Engineer: The target is a NinX family phage protein from Pseudomonas, possibly just one domain of it: MSELVNVETSSLEGRALDWAVAIVEGWTPDRPQDGQLKKNGIIVLAGHHKPDGTKRYSFSPSTSWICGGPLIDKYHFDFTFERLGLVYAYPCDEAGKQVIYIYNDDYRARYGDTHLIAMCRSLVHWKLGEVVTIPAALLEQTP

The starting binder is a nanobody: EVQLVESGGGVVQPGGSLRLSCVASRITVVFYPMAWYRQTPGNQRDWLATILVGGRTEYADSVKGRFTVSRDNAKNTVYLQMNSLRPEDTALYYCRDNLFDYWGQGTLVTVSS

Folding the sequences together gives this model.
Amino acid sequence: MSELVNVETSSLEGRALDWAVAIVEGWTPDRPQDGQLKKNGIIVLAGHHKPDGTKRYSFSPSTSWICGGPLIDKYHFDFTFERLGLVYAYPCDEAGKQVIYIYNDDYRARYGDTHLIAMCRSLVHWKLGEVVTIPAALLEQTP
Amino acid sequence: EVQLVESGGGVVQPGGSLRLSCVASRITVVFYPMAWYRQTPGNQRDWLATILVGGRTEYADSVKGRFTVSRDNAKNTVYLQMNSLRPEDTALYYCRDNLFDYWGQGTLVTVSS
Repeated sequence: MSELVNVETSSLEGRALDWAVAIVEGWTPDRPQDGQLKKNGIIVLAGHHKPDGTKRYSFSPSTSWICGGPLIDKYHFDFTFERLGLVYAYPCDEAGKQVIYIYNDDYRARYGDTHLIAMCRSLVHWKLGEVVTIPAALLEQTP
Repeated sequence: EVQLVESGGGVVQPGGSLRLSCVASRITVVFYPMAWYRQTPGNQRDWLATILVGGRTEYADSVKGRFTVSRDNAKNTVYLQMNSLRPEDTALYYCRDNLFDYWGQGTLVTVSS
């Protein structure tokens, strides 16, 4: 079994952030050391991956609008563009009111360099909290 | 299929203590926030306590200071330590996966003299 580490949600990026979003979206760990998750017989790899002849699909909501855009609609995200490289995001209910939850005091977790990063961090913050557990391998650069 | 199985309920006198357990299968609790609820007949389930992945806990005012939620990730188990029990704590107690809304079947706690 791979090594697991706790990471502040406000620091998540790349494959680690995509992994956390996959957990939120109902994907279950399959091969955590590889960033691999499964749902209903479908296999995904957290992050952006070039096709390699296997049936393992990329799940990269923090960098791909195809993956991340549907989450904006699903959770009714609203945004404030503060400036280039700093976006604030928060989810809303069906009436357009900001969702309130018990650990809503860590505003750092709602910011990202891009709309997708901010949205993904804010979603993870809402659903999983200020700290998440991530396979350590997903924090490492791959050659 | 995710399963949550509560245990540790029983009959206890006022002022007594119980520890409830919630053993999870096919879900790894280390990745998910978990919660305890209770329900009396004819009423909705009341939230009692939540434990987040990083260990932060939150409690309903009605149980703050008397109940403690904890988890043992190696055993894939969440606990609710209940102290200074009162007759109004009599209820069916459920653990819940806060993310996917999976519920256990409940364990009954009866506080009576």

Where does it sit?

Analyst: The modelled site spans the target's helical Trp19, Ile23, Val24, Lys127 and Leu128, strand residues including Leu4, Pro29 and Val131 to Thr133, and loop residues including Gly26, Ile102, Tyr103 and Glu130. Numbering is sequential along each chain, not an antibody scheme. All structures and outcomes here come from computation, with no experimental measurement.

Engineer: What happens to binding if we go with p.Arg56Phe in the nanobody?

Analyst: Predicted binding gets much weaker. Arg56, in CDR2, rests against the target's Tyr103 and forms salt bridges with Asp105 and Glu130. The variant has no reliable pose, probably because a neutral ring cannot pair with those acids.

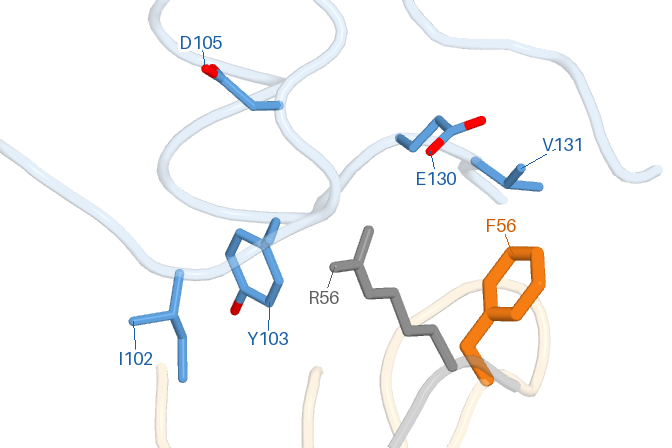
The p.Arg56Phe mutation near the target's Tyr103, Asp105 and Glu130, with the old side chain gray, the new one orange and target residues blue. Dashes in these pictures mark polar contacts in a single prediction; only those that persist from model to model count as bonds in the text.

Engineer: Is p.Val30Asp expected to be affinity-enhancing or affinity-reducing?

Analyst: Expected to be strongly reducing. Val30, in CDR1, lies against the target's Thr133 and hydrogen-bonds to it through the backbone. With aspartate, no convincing complex emerges. Shielding a charge from water there is likely costly.

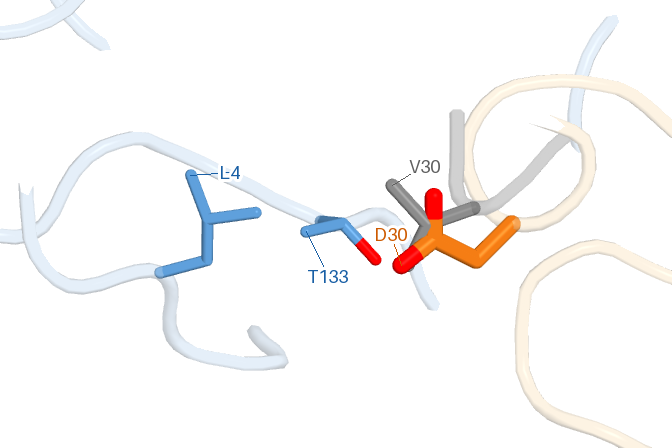
The p.Val30Asp mutation, overlaid on the parent pose, near the target's Leu4 and Thr133.

Engineer: Tighter or looser binding after p.Gly54Asn + p.Arg56Gly?

Analyst: Far looser, by prediction, with the pose uncertain. Gly54, in CDR2, only grazes the target's Val131. Losing Arg56's salt bridges could be explanation enough, but the two effects can't be separated.

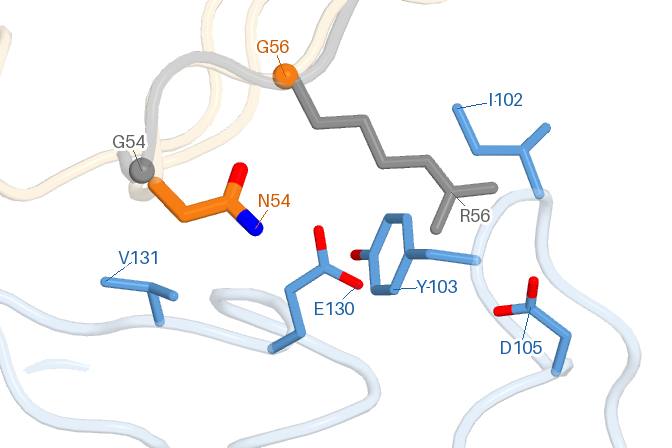
The p.Gly54Asn + p.Arg56Gly variant, overlaid on the parent pose, near the target's Tyr103, Asp105, Glu130 and Val131.

Engineer: Is binding impaired by p.Phe31Asn + p.Arg56Ser?

Analyst: Yes, severely in the prediction, and no dependable pose remains. Phe31, in CDR1, nestles among the target's Leu4, Trp19, Pro29 and Thr133. Small, polar asparagine seems ill suited to that largely hydrophobic patch, though Arg56's charge disappears too and may share the blame.

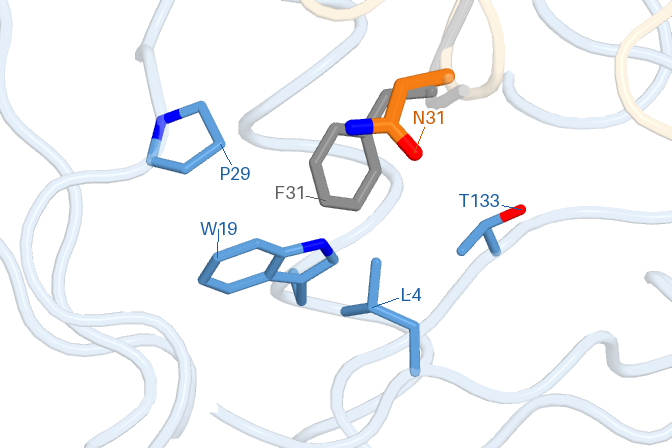
The p.Phe31Asn mutation, overlaid on the parent pose, near the target's Leu4, Trp19, Pro29 and Thr133.

Engineer: What does p.Thr28Phe + p.Glu58Met do to binding?

Analyst: Predicted binding improves, and this becomes the parent sequence. Position 28, in CDR1, makes no lasting contact either way. In CDR2, Glu58 touches the target's Ile102, while Met58 covers both Ile102 and Tyr103. A flexible nonpolar chain plausibly suits them better, but this variant alone can't assign credit.

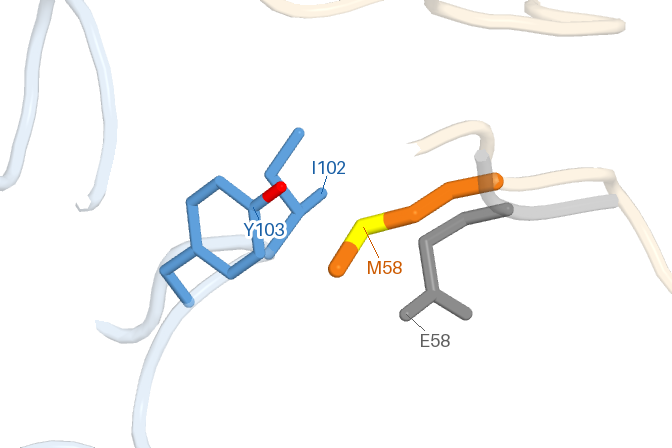
The p.Glu58Met mutation beside the target's Ile102 and Tyr103.

Engineer: Should p.Leu52Tyr enhance or reduce affinity?

Analyst: It's expected to reduce it. Leucine and tyrosine at this CDR2 position both lean on the target's Tyr103, so the contacts don't explain the loss.

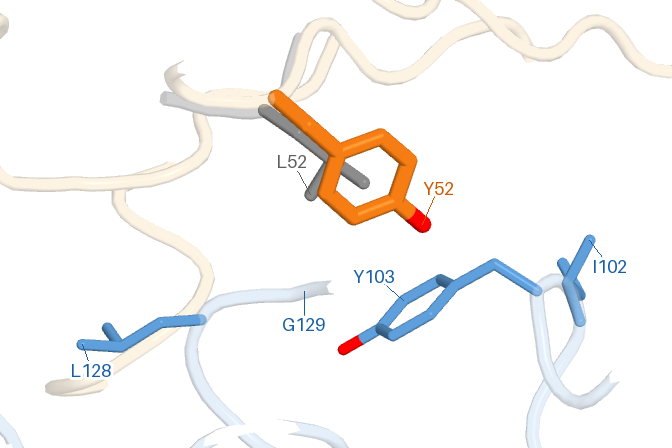
The p.Leu52Tyr mutation near the target's Tyr103, Leu128 and Gly129.

Engineer: Tighter or looser with p.Leu52Met?

Analyst: Neither, really, in the model. Methionine keeps the contact with the target's Tyr103, and the binder's Phe31 additionally reaches the target's Ile23. A similarly sized nonpolar chain seems an adequate substitute, but Leu52 stays.

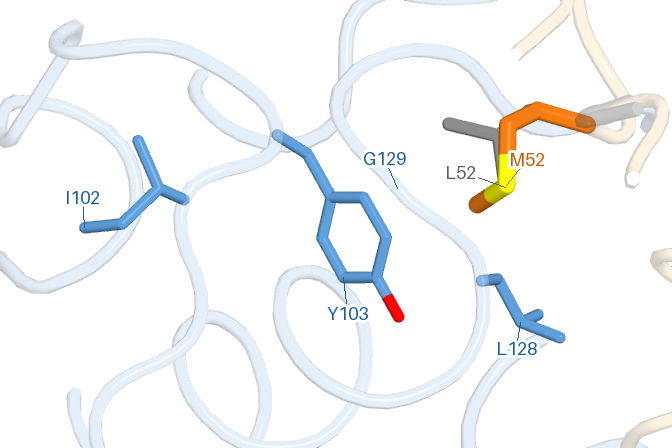
The p.Leu52Met mutation near the target's Tyr103, Leu128 and Gly129.

Engineer: Does p.Arg56Asp impair binding?

Analyst: Yes, it's predicted to be badly impaired, with no trustworthy pose. A negative charge replaces the positive partner of the target's Asp105 and Glu130, presumably turning attraction into repulsion.

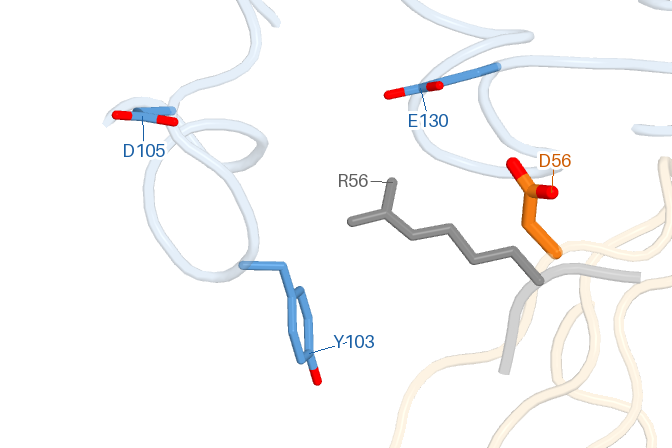
The p.Arg56Asp mutation near the target's Tyr103, Asp105 and Glu130.

Engineer: What happens if we go with p.Pro33Val + p.Val53Asp?

Analyst: Computed binding gets much weaker, and the placement becomes unreliable. Pro33, in CDR1, sits against the target's Leu128, and Val53, in CDR2, against Val132 and Thr133. Burying an acid could be responsible, as could losing proline's rigidity.

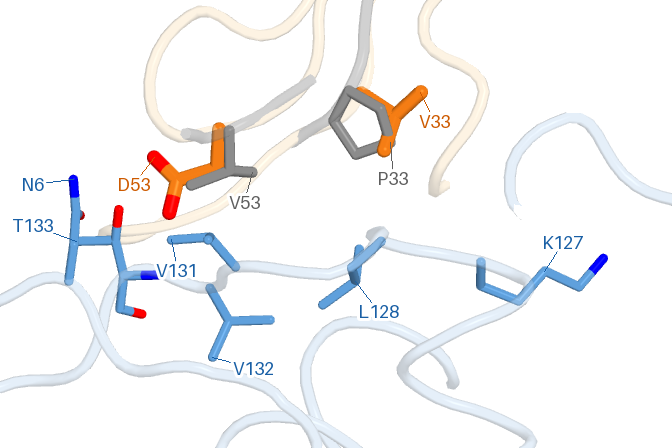
The p.Pro33Val + p.Val53Asp variant, overlaid on the parent pose, near the target's Leu128, Val132 and Thr133.

Engineer: Is p.Arg56Ser + p.Met58Asn expected to raise or lower affinity?

Analyst: Expected to lower it. Ser56 has no persistent contact in place of the salt bridges, and Asn58 merely brushes the target's Ile102, where methionine covers Ile102 and Tyr103. The binder's Phe31 and Val53 pick up the target's Ile23 and Leu128, respectively, apparently without making up the difference.

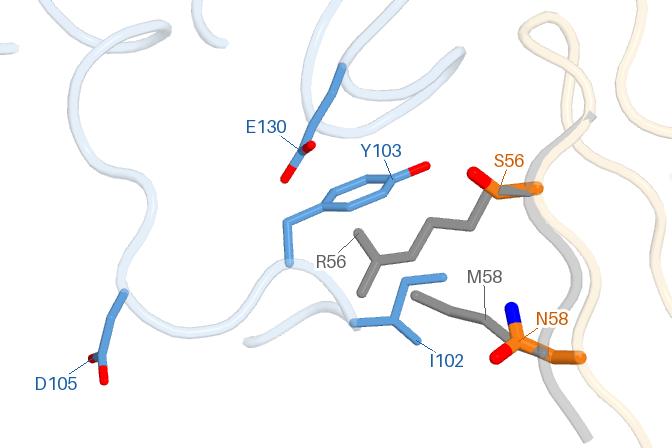
The p.Arg56Ser + p.Met58Asn variant near the target's Ile102, Tyr103, Asp105 and Glu130.

Engineer: Tighter or looser binding after p.Arg56Ile?

Analyst: Much looser, as predicted, and without a credible pose. Isoleucine is shorter, branched and uncharged, so it probably offers the target's Asp105 and Glu130 nothing in exchange for arginine.

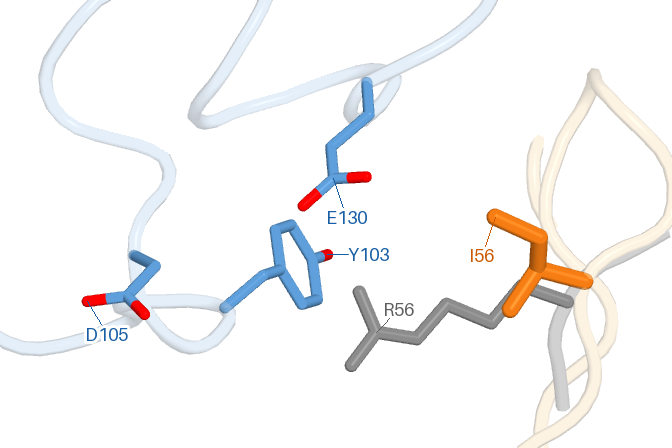
The p.Arg56Ile mutation near the target's Tyr103, Asp105 and Glu130.

Engineer: Is binding impaired by p.Arg56His?

Analyst: Yes, the model has it impaired. Both salt bridges go, and His56 holds no regular contact, likely because it is shorter and mostly neutral. The binder's Phe28, Phe31 and Phe100 gain contacts with the target's Pro29, Ile23 and Val24, respectively, but Arg56 stays.

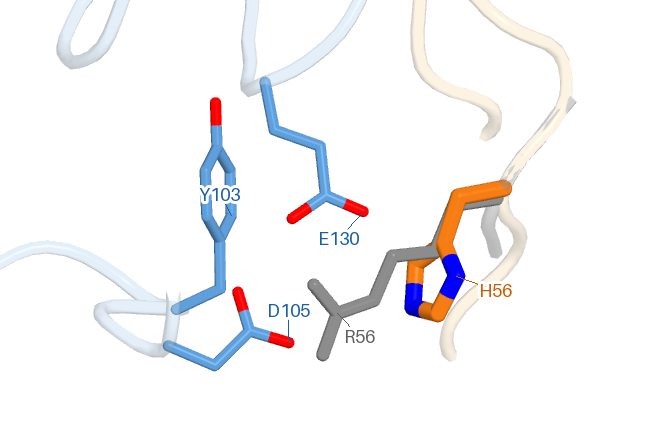
The p.Arg56His mutation near the target's Tyr103, Asp105 and Glu130.

Engineer: What happens to binding with p.Met58Glu?

Analyst: It's predicted to get weaker. The restored glutamate only skims the target's Ile102 and Tyr103, where methionine sits snugly. Because Phe28 is still present, this isolates a benefit from Met58, plausibly its nonpolar packing.

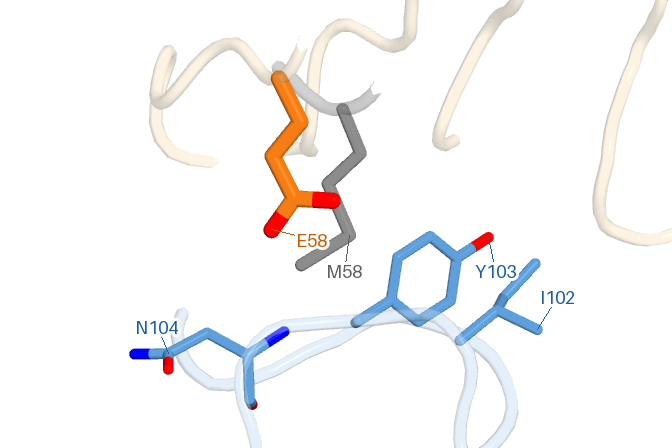
The p.Met58Glu mutation near the target's Ile102, Tyr103 and Asn104.

Engineer: Is p.Leu52Tyr + p.Phe100Asn expected to be enhancing or reducing?

Analyst: Expected to be neither, so the parent sequence stands. Tyr52 leaves the target's Tyr103 and just grazes Leu128 and Gly129. In CDR3, Phe100 rests on the target's Gly26, which Asn100 scarcely reaches. Since Tyr52 alone is unfavorable, Asn100 may offset it, though these contacts don't show how.

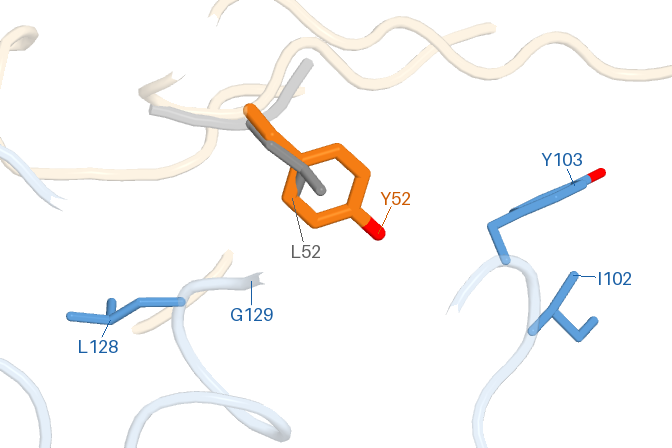
The p.Leu52Tyr mutation near the target's Tyr103, Leu128 and Gly129.

Engineer: Tighter or looser after p.Val53Leu?

Analyst: Tighter, by prediction, making this the parent sequence. Valine contacts the target's Val132 and Thr133, whereas the longer leucine spans Leu128 and Val132, probably a better hydrophobic fit. The binder's Phe28, Phe31 and Pro33 also gain the target's Pro29, Ile23 and Tyr103, respectively, while Met58 loses Ile102.

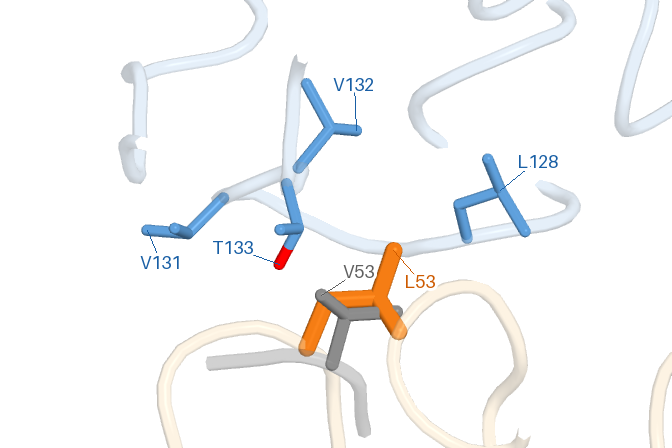
The p.Val53Leu mutation near the target's Leu128, Val132 and Thr133.

Engineer: Is binding impaired by p.Tyr32Ser?

Analyst: Not at all; it's predicted to be enhanced, and Ser32 joins the parent sequence. Tyr32, in CDR1, lies on the target's Ile23, while serine makes no consistent contact. Meanwhile, Arg56 gains a hydrogen bond to the backbone of the target's Tyr103. Removing the ring may let the nanobody settle more favorably.

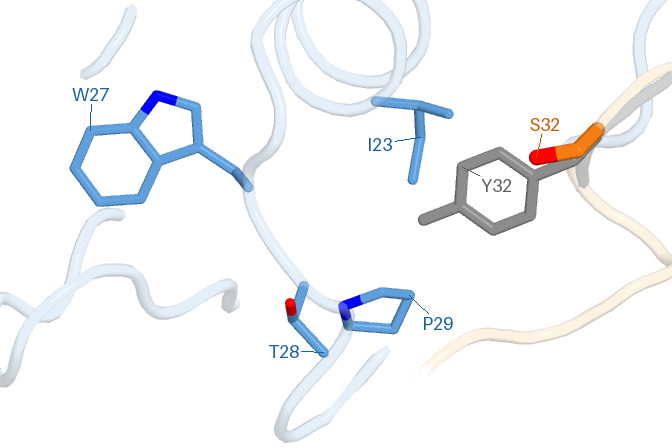
The p.Tyr32Ser mutation near the target's Ile23, Trp27 and Pro29.

Engineer: What happens if we go with p.Gly54Leu + p.Asn98Asp?

Analyst: Predicted binding gets far weaker, with no well-defined pose. Gly54 lightly touches the target's Asn6, Val131 and Thr133, and leucine might crowd them. Asn98, in CDR3, hydrogen-bonds to the target's Tyr103, and aspartate adds a charge while removing a hydrogen-bond donor. Either mutation could be responsible.

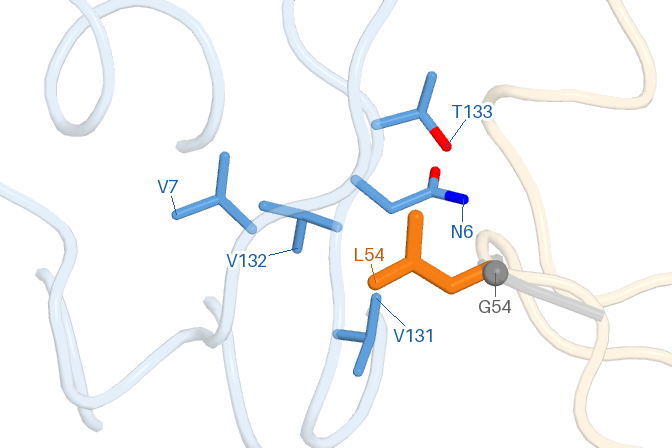
The p.Gly54Leu mutation, overlaid on the parent pose, near the target's Asn6, Val131 and Thr133.

Engineer: Which design comes out best overall?

Analyst: The one carrying p.Thr28Phe + p.Tyr32Ser + p.Val53Leu + p.Glu58Met. It is predicted to bind far better than the start, with a confidently modelled interface. Its sequence is: EVQLVESGGGVVQPGGSLRLSCVASRIFVVFSPMAWYRQTPGNQRDWLATILLGGRTMYADSVKGRFTVSRDNAKNTVYLQMNSLRPEDTALYYCRDNLFDYWGQGTLVTVSS

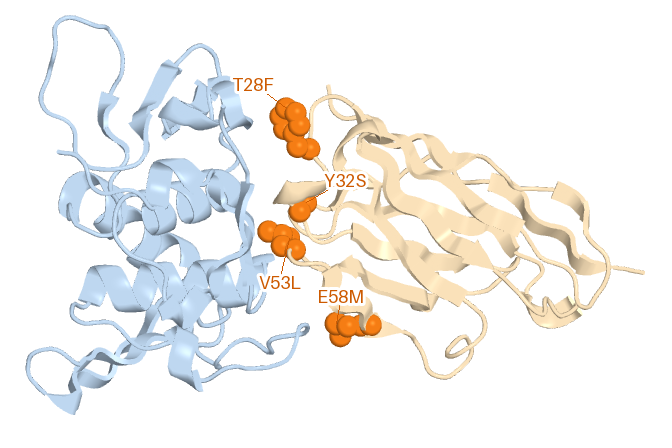
The final complex, with the target pale blue, the binder pale orange and side chains that differ from the start as orange spheres.

Engineer: So what does this target want from a binder?

Analyst: The predictions favor a largely hydrophobic face with a well-placed positive charge. The binder's Arg56 supplies that charge, ending up salt-bridged to the target's Glu130 and hydrogen-bonded to the Tyr103 backbone. Every variant that replaces it fares worse.

Around the target's Tyr103, they favor medium-sized nonpolar chains, with leucine or methionine at binder position 52 and methionine at 58. Leucine beats valine at 53, where it reaches the target's Leu128 and Val132. In CDR1, nonpolar Val30 meets the target's Leu4 and Thr133, and small serine beats tyrosine at 32.

The binder's aromatic Phe31 covers the patch around the target's Trp19, Pro33 meets Tyr103 and Leu128, Asn98 hydrogen-bonds to Tyr103, and Leu99 lies across Ile23, Val24, Lys127 and Leu128. These look worth keeping, though none is tested alone. Phe28's own contribution is unresolved, and Phe100 may be replaceable.

The predictions argue against acids at binder positions 30, 56 and 58, and against tyrosine at 52 on its own. With less certainty, because the evidence comes from paired mutations, they also discourage aspartate at 53 or 98 and larger residues in place of Gly54.